Client: My target is a bacterial DUF1905 domain-containing protein, with this sequence: MKKEALPFLKFKAKIELIGINPFVFLPGKTLQKLFLQAGKDKGKIPIRMKIDGHEFQQTIIKYSGHWRLYLNGPMRNAAGKDLGDMATFEIHFDPTPRNIEAPKAFISALNKEPRAKRVYEQCSASLQLEINRYLSRLKTAESLEKNIHRAINFLLGKERFIGRAQPLPGTNK

The starting design is a 65-residue minibinder: MSKAEELFEKMKKMPDDEGPEYFEKFLRENKGILSKEKLLDIVEEVKIYYNSYGLDDLDGFYEII

Co-folded model of the target and the binder:
């Protein structure tokens, strides 16, 4: 009973742009409370959030000396908001592990390619998560199929994947 | 308009799975033309862009520059 939901921290902010990244600043008092919830004030802080009542997961990061809440297209579209608009935000620290399972179609493809499967199993947990996360967010069956093919070829050493040339360090074997 | 601004404008118009491939090509084509410091700044901006979509820690781009 001592594990209660963290309270949402509510604030209003104007949507701004830095480079290609729409965002809002967090008020100093909100940041202080978020740091207390997270037990830290450095690194990445995963949150659950609402923008005008619409729920998302996000991660708060510090970049160039500033903490920013970055707002992707789906978040802005759900709220009907653009650059320069004010929106109402509710956030709290999310202690839930951010594990991403491989899509069923990718697991099936690995099972059909035992050599690729062995390489995937030898990949670092970080790289496995990167692959799973990338594939899990693709929006169409066509895009998923294409990128599963690319991921299998990457594991077989035939193709690069998201900038990476090889799945395992120093392997030419 | 800078090369970084042109890149960002194109990437905003791309499907999610085409952007990373296009960015990989951009880095390869501009290695040795833009400074390493400039390329690192661009990688950070693009990584933040994809992090906002839940694509955390796309660190493979560092292998190119």
């Amino acid at each position: 009973m001592k594990k209660e939901a963290l309270p949402f921290l509510k604030f209003k902010a104007k949507i701004e742009l830095i480079g290609i990244n729409p965002f809002v600043f967090l008020p100093g008092k909100t940041l202080q409370k978020l740091f207390l919830q997270a037990g830290k004030d450095k690194g990445k802080i995963p949150i659950r959030m609402k923008i005008d009542g619409h729920e998302f997961q996000q991660t708060i990061i510090k970049y160039s000396g500033h903490w920013r809440l970055y707002l992707n297209g789906p978040m802005r579209n759900a709220a009907g908001k653009d650059l320069g608009d004010m929106a109402t935000f509710e956030i709290h620290f999310d202690p839930t592990p951010r594990n991403i399972e491989a899509p069923k179609a990718f697991i099936s493809a690995l099972n059909k390619e035992p050599r690729a499967k062995r390489v995937y199993e030898q990949c670092s947990a970080s790289l496995q998560l990167e692959i799973n996360r990338y594939l899990s967010r693709l929006k169409t069956a066509e895009s998923l199929e294409k990128n599963i093919h690319r991921a299998i070829n990457f594991l077989l050493g035939k193709e690069r994947f998201i900038g990476r040339a090889q799945p395992l360090p120093g392997t030419n074997k | 308009m800078s090369k970084a601004e042109e890149l960002f404008e194109k990437m905003k118009k791309m499907p999610d799975d085409e952007g990373p491939e296009y960015f990989e090509k951009f880095l390869r084509e501009n290695k040795g033309i833009l400074s390493k410091e400039k390329l690192l700044d661009i990688v950070e901006e693009v990584k933040i862009y994809y992090n906002s979509y839940g694509l955390d820690d796309l660190d493979g781009f560092y292998e190119i520059i």

What site does it cover?

Consultant: One part is a set of target strands and loops, where I20, N21, I61, Y63 and Y70 mostly face the binder's third helix. The other spans target helices and loops, with Y134 and I162 among basic residues such as R133, R137 and R164. All structures and binding effects here are computed predictions, not experimental measurements.

Client: Take the start as the baseline. Is the F8M+F61V variant a stronger binder or a weaker one?

Consultant: A far weaker one, by prediction. In the baseline, F8 in the first helix rests on target I20, and F61 in the fourth on target I162. Smaller side chains may leave both hydrophobic spots poorly covered, but the variant cannot be placed reliably, and neither edit can be singled out.

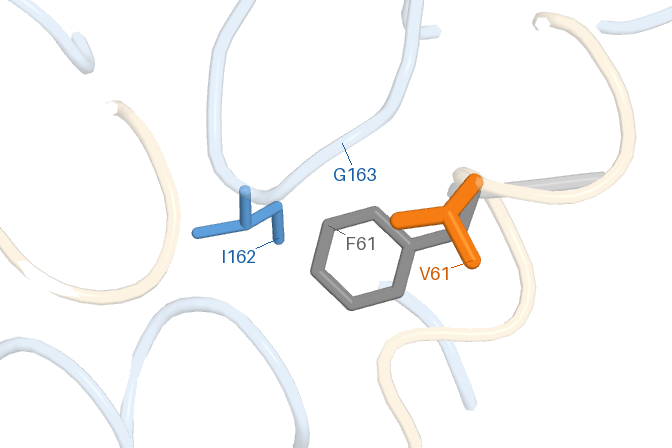
F61V near target I162 and G163, with the old side chain gray, the new one orange and target residues blue. These views use one predicted model apiece and draw its polar contacts as dashes; only those that persist from model to model count as bonds in the text.

Client: Would dropping D57R+L58F from the panel mean missing a better binder?

Consultant: No, predicted binding declines sharply. In the loop after the binder's third helix, D57 pairs with target K44, while L58 lies against target E130 and I162. Arginine could repel that lysine and phenylalanine could crowd the loop, though there is no dependable pose to confirm either.

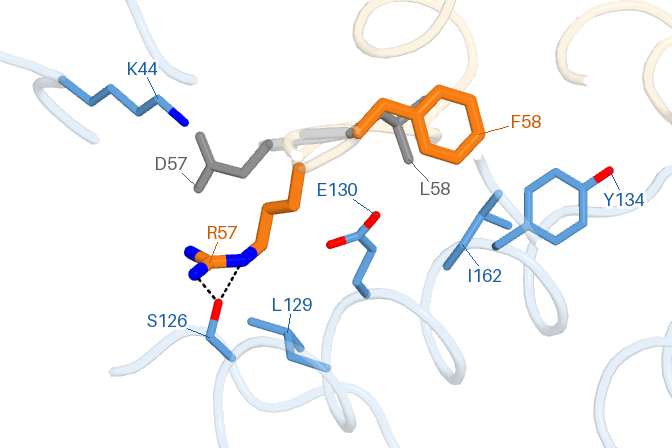
D57R+L58F beside target K44, E130, Y134 and I162.

Client: What is the impact of L55E+E63L on binding strength?

Consultant: Predicted strength is about the same, so the baseline stays. Binder loop position 55 trades packing on target Y134 and R137 for a salt bridge to R133 and a hydrogen bond to T59. In the fourth helix, E63L gives up a salt bridge to target R164 and a hydrogen bond to the A165 backbone. Gains and losses may cancel.

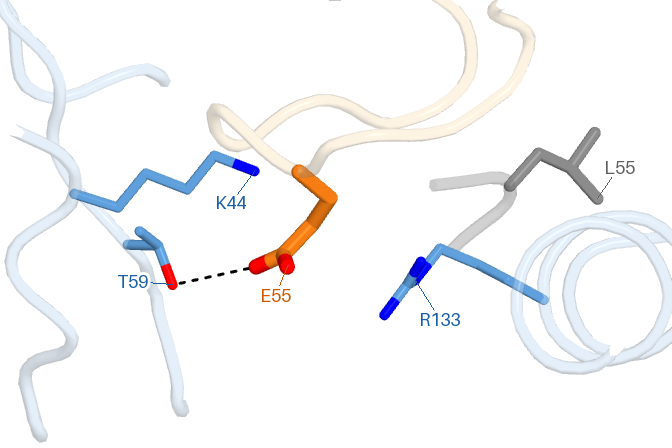
L55E near target K44, T59 and R133, with the old binder laid onto the new pose.

Client: Does E45Q+L55I leave the target bound more firmly?

Consultant: Yes, more firmly in the predictions, and it becomes the baseline. In the third helix, Q45 keeps its backbone hydrogen bond to target N21, adds one to the G19 backbone and leans on Y63. An amide can donate a hydrogen bond where a carboxylate cannot, which may help. Binder I55 still meets target Y134 and R137 but leaves R133; its share is unknown.

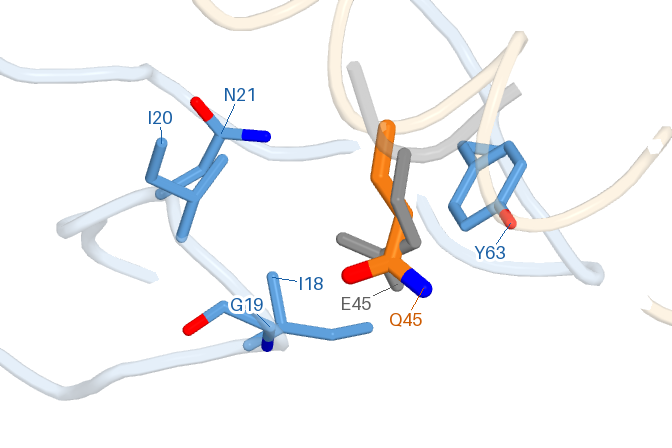
E45Q beside target G19, I20, N21 and Y63.

Client: Which better describes E24M+I48Q, stronger than this baseline or weaker?

Consultant: Neither; it is predicted to bind about equally and is not carried forward. In the second helix, E24M loses hydrogen bonds to the backbone of target I162 and G163 but lies against R160 and G163. In the third, I48 touches target N21, I61, Y63 and Y70, whereas Q48 keeps only Y70. The contacts don't explain why this costs so little.

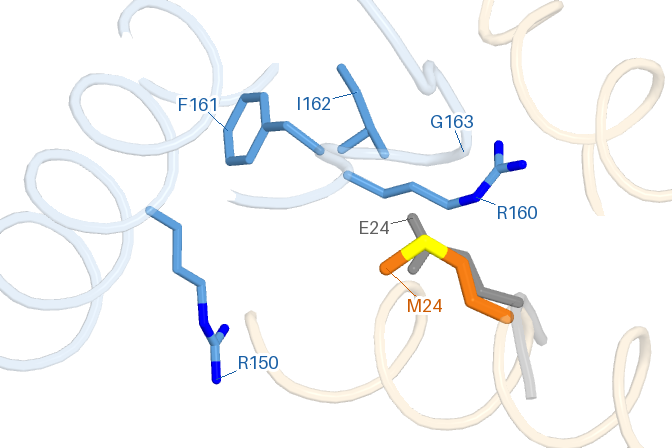
E24M near target R160, I162 and G163.

Client: If I leave out E24W+E63R, do I miss a better binder?

Consultant: No, computed binding declines. Binder W24 still covers target I162 and G163, without the hydrogen bonds. Binder R63 finds a salt bridge with target E130 but puts a positive charge beside R164. Since an earlier variant tolerates leucine at 63, repulsion seems a likelier cost than the missing R164 bridge, though tryptophan may contribute.

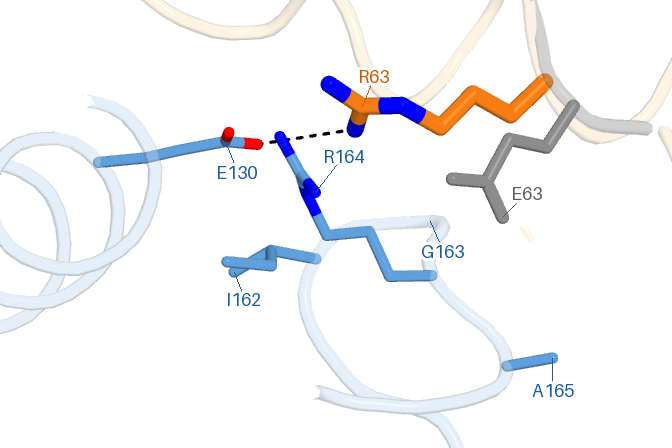
E63R among target E130, R164 and A165.

Client: How does D17L+E24L affect binding strength?

Consultant: Predicted strength decreases. Binder D17, in the loop after the first helix, hydrogen-bonds to target S143, while L17 only grazes Y134 and R137. Binder L24 loses steady contact with the target, and the pose shifts. These polar links may together help position the binder, and leucine can replace neither.

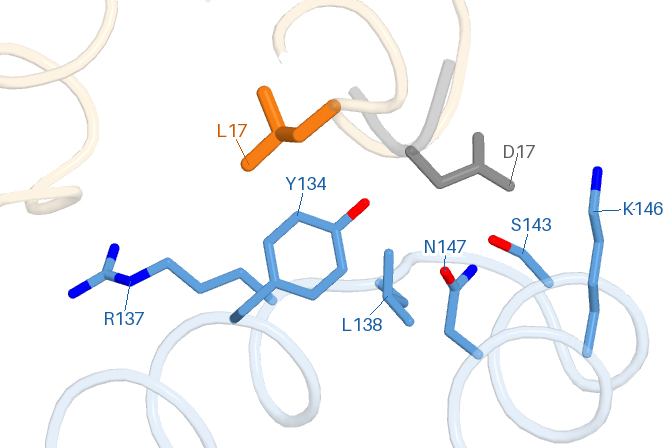
D17L near target Y134, R137 and S143.

Client: I'm curious whether I48P+Y53N holds the target more firmly.

Consultant: No, it is predicted to hold far less firmly, and no reliable pose emerges. Proline probably disrupts the binder's third helix where it meets the target strands. At that helix's end, Y53 lies on target N72 and P74 and hydrogen-bonds to the G73 backbone, a reach asparagine is unlikely to match.

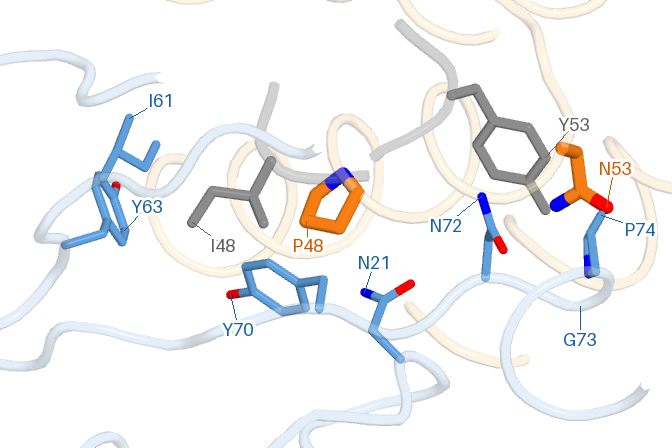
I48P+Y53N facing target N21, Y63, Y70, N72 and P74.

Client: Is K3L+Y53R stronger or weaker than the baseline?

Consultant: Weaker, as modelled. Binder position 3, in the first helix, has no lasting target contact with either residue. Binder R53 loses the tyrosine's packing and hydrogen bond and sits near the like charge of target K139. That makes Y53R the likelier cause, although it isn't isolated.

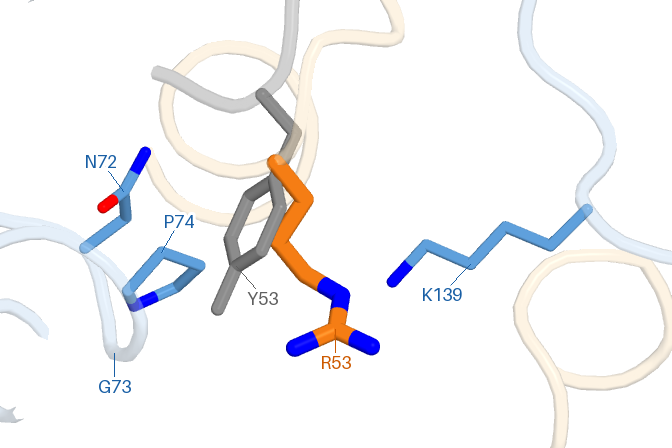
Y53R near target N72, G73, P74 and K139.

Client: Would skipping M11I+D57G mean missing a better binder?

Consultant: Yes, keep it; predicted binding is far better, making it the baseline. Binder position 11, in the first helix, only brushes target I20 before and after. D57G surrenders salt bridges to target K44 and R133. Meanwhile binder L58 moves from target I162 to Y134, and binder E24 and R28 settle against target R160. Glycine may let the loop adopt a better shape, but the gain belongs to the pair.

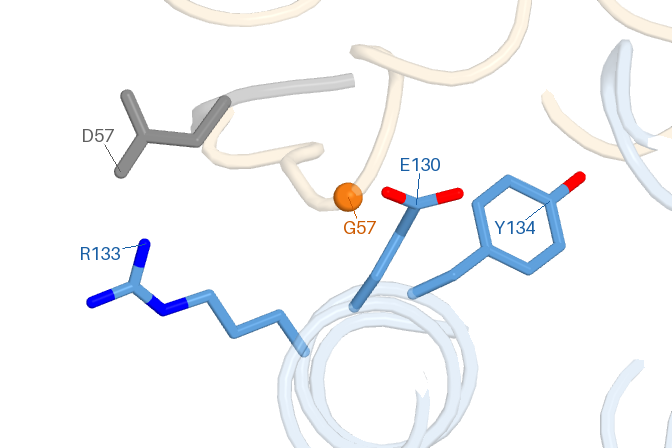
D57G near target E130, R133 and Y134, with the old binder laid onto the new pose.

Client: What does Q45E+Y49F do to binding strength?

Consultant: It lowers predicted strength greatly. Both third-helix positions keep their backbone hydrogen bonds to target N21, and binder F49 still covers target I20. Elsewhere, binder F8 and K12 lose their hold on target G19 and I20. The added charge or missing hydroxyl may unsettle this region, but the local contacts hardly explain so large a drop.

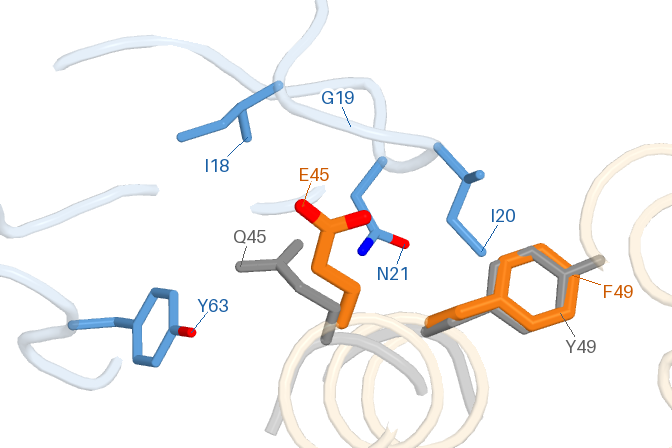
Q45E+Y49F beside target G19, I20 and N21.

Client: Is the target bound more firmly with F8Y+G60R?

Consultant: No, far less firmly, by prediction. Binder Y8 keeps target I20 but loses G19. In the fourth helix, R60 bridges to target E130 and hydrogen-bonds to the I162 backbone, yet approaches positive R164. Binder D16 and D17 lose their links to target K139 and S143, so a large residue replacing glycine may lever the binder out of place.

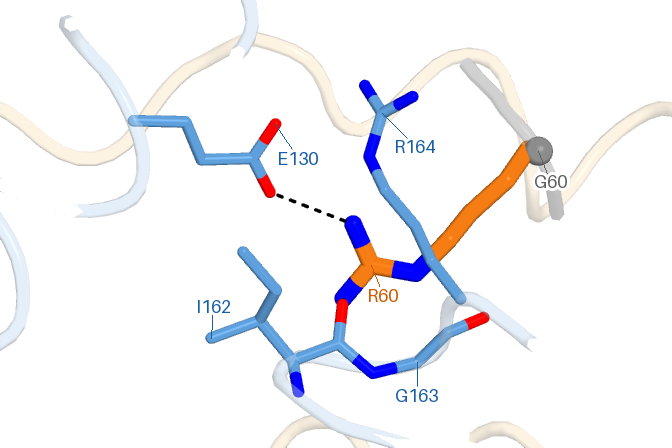
G60R among target E130, I162 and R164, with the old binder laid onto the new pose.

Client: Would you call D59E+I64L a stronger binder or a weaker one?

Consultant: A weaker one in the predictions. Both edits are conservative and lie in the fourth helix. Binder D59 sits near the like charge of target E130, whereas E59 bonds to it through its own backbone; binder 64 stays on target G163. Binder E24 and R28 lose contact with target R160, which may matter more than anything local.

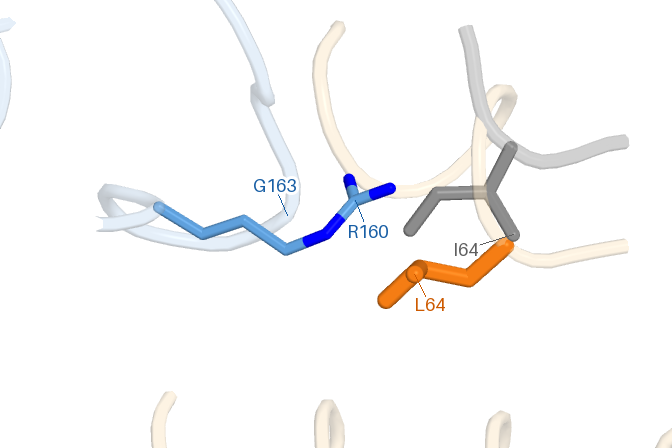
I64L near target R160 and G163.

Client: Suppose I drop D56E+L58Y. Am I missing a better binder?

Consultant: No, expected binding falls steeply. Binder E56 gains a salt bridge with target K44, and binder Y58 keeps target Y134, so the local contacts don't account for it. Larger loop residues may displace other parts of the binder, since packing on target S143 and R160 is lost.

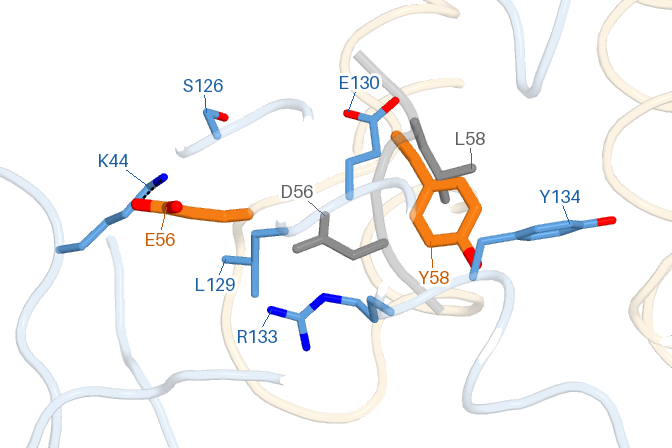
D56E+L58Y near target K44, E130, R133 and Y134, with the old binder laid onto the new pose.

Client: Tell me the impact of I48F+E63Q on binding strength.

Consultant: Computed strength decreases greatly. Binder F48 keeps target I61, Y63 and Y70 but loses N21. Binder Q63 keeps the bond to target A165 but loses the R164 salt bridge. That bridge also disappears in L55E+E63L with little net effect, so the ring's bulk is a plausible, unproven cause.

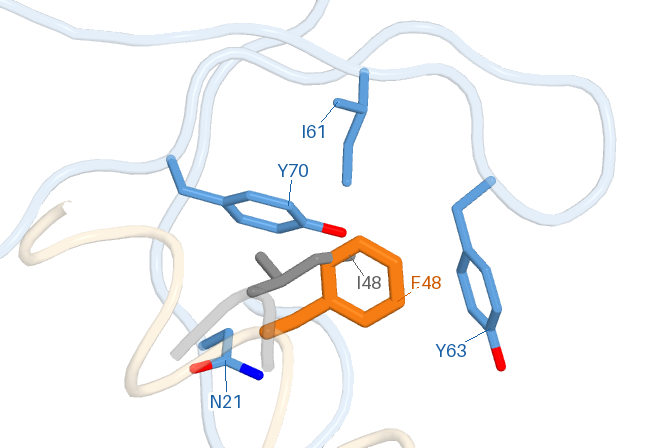
I48F against target N21, I61, Y63 and Y70.

Client: Does N51E+I55L hold the target more firmly than the baseline does?

Consultant: Yes, more firmly as modelled, so both edits are carried forward. In the third helix, N51 scarcely reaches target K44, whereas the longer, negative E51 forms a salt bridge with it. Binder 55 returns to leucine and shifts from target Y134 to R137. The charge pair is a reasonable explanation, though the repacking may also help.

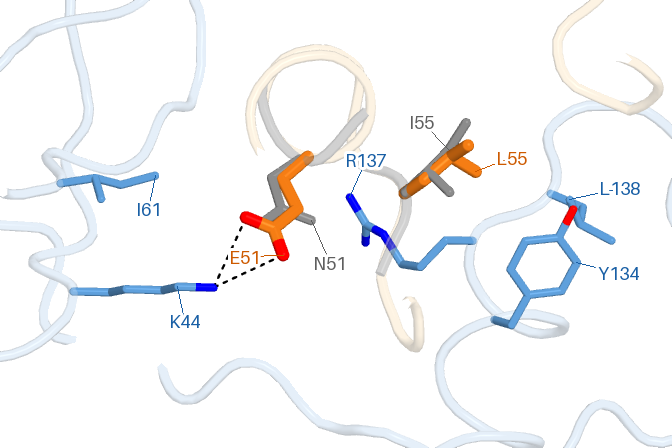
N51E+I55L near target K44, Y134 and R137.

Client: Which describes E21L+L55F, stronger or weaker?

Consultant: Weaker, by prediction. In the second helix, E21L removes a salt bridge to target R150. Binder F55 spreads over target Y134, R137 and L138, while binder L58 loses Y134. Binder E18 picks up R150, so the cost could lie in imperfect compensation or in the ring displacing its neighbour.

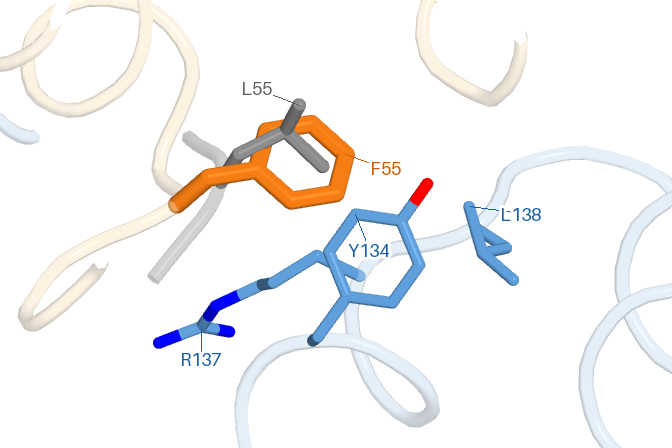
L55F against target Y134, R137 and L138.

Client: Which design ranks highest overall?

Consultant: The one carrying M11I+E45Q+N51E+D57G, predicted to bind far better than the start: MSKAEELFEKIKKMPDDEGPEYFEKFLRENKGILSKEKLLDIVEQVKIYYESYGLDGLDGFYEII

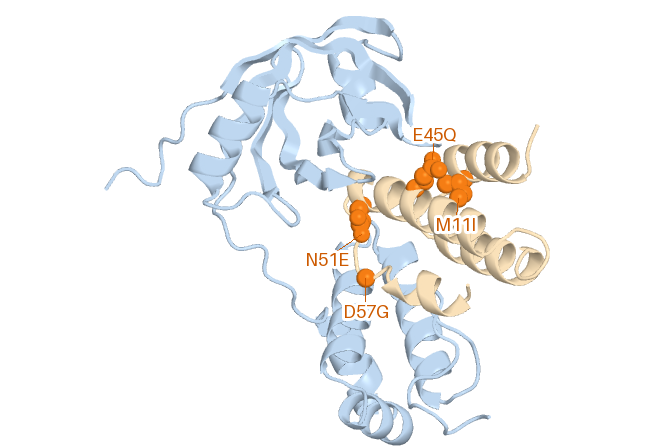
The whole final complex, with the target pale blue, the binder pale orange and side chains that differ from the start as orange spheres.

Client: What does this target want from a binder?

Consultant: Because the edits come in pairs, single-position preferences are inferences. The predictions favor hydrophobic cover for target I20 from binder F8, I11 and Y49, and for target I162 and G163 from binder F61 and I64. Along the third helix they favor a neutral amide at 45, a medium-sized residue at 48, a glutamate at 51 reaching target K44, and tyrosine at 53. The following loop does best with leucines at 55 and 58 and glycine at 57. Acidic binder residues 17, 21, 24, 56 and 63 complement the target's basic surface, although some variants tolerate neutral replacements at 24 or 63.

The predictions disfavor variants with proline in the third helix, arginine at 53, 57, 60 or 63, or new aromatic bulk at 24, 48, 55 or 58. They also give little reward for an added salt bridge when contacts elsewhere give way.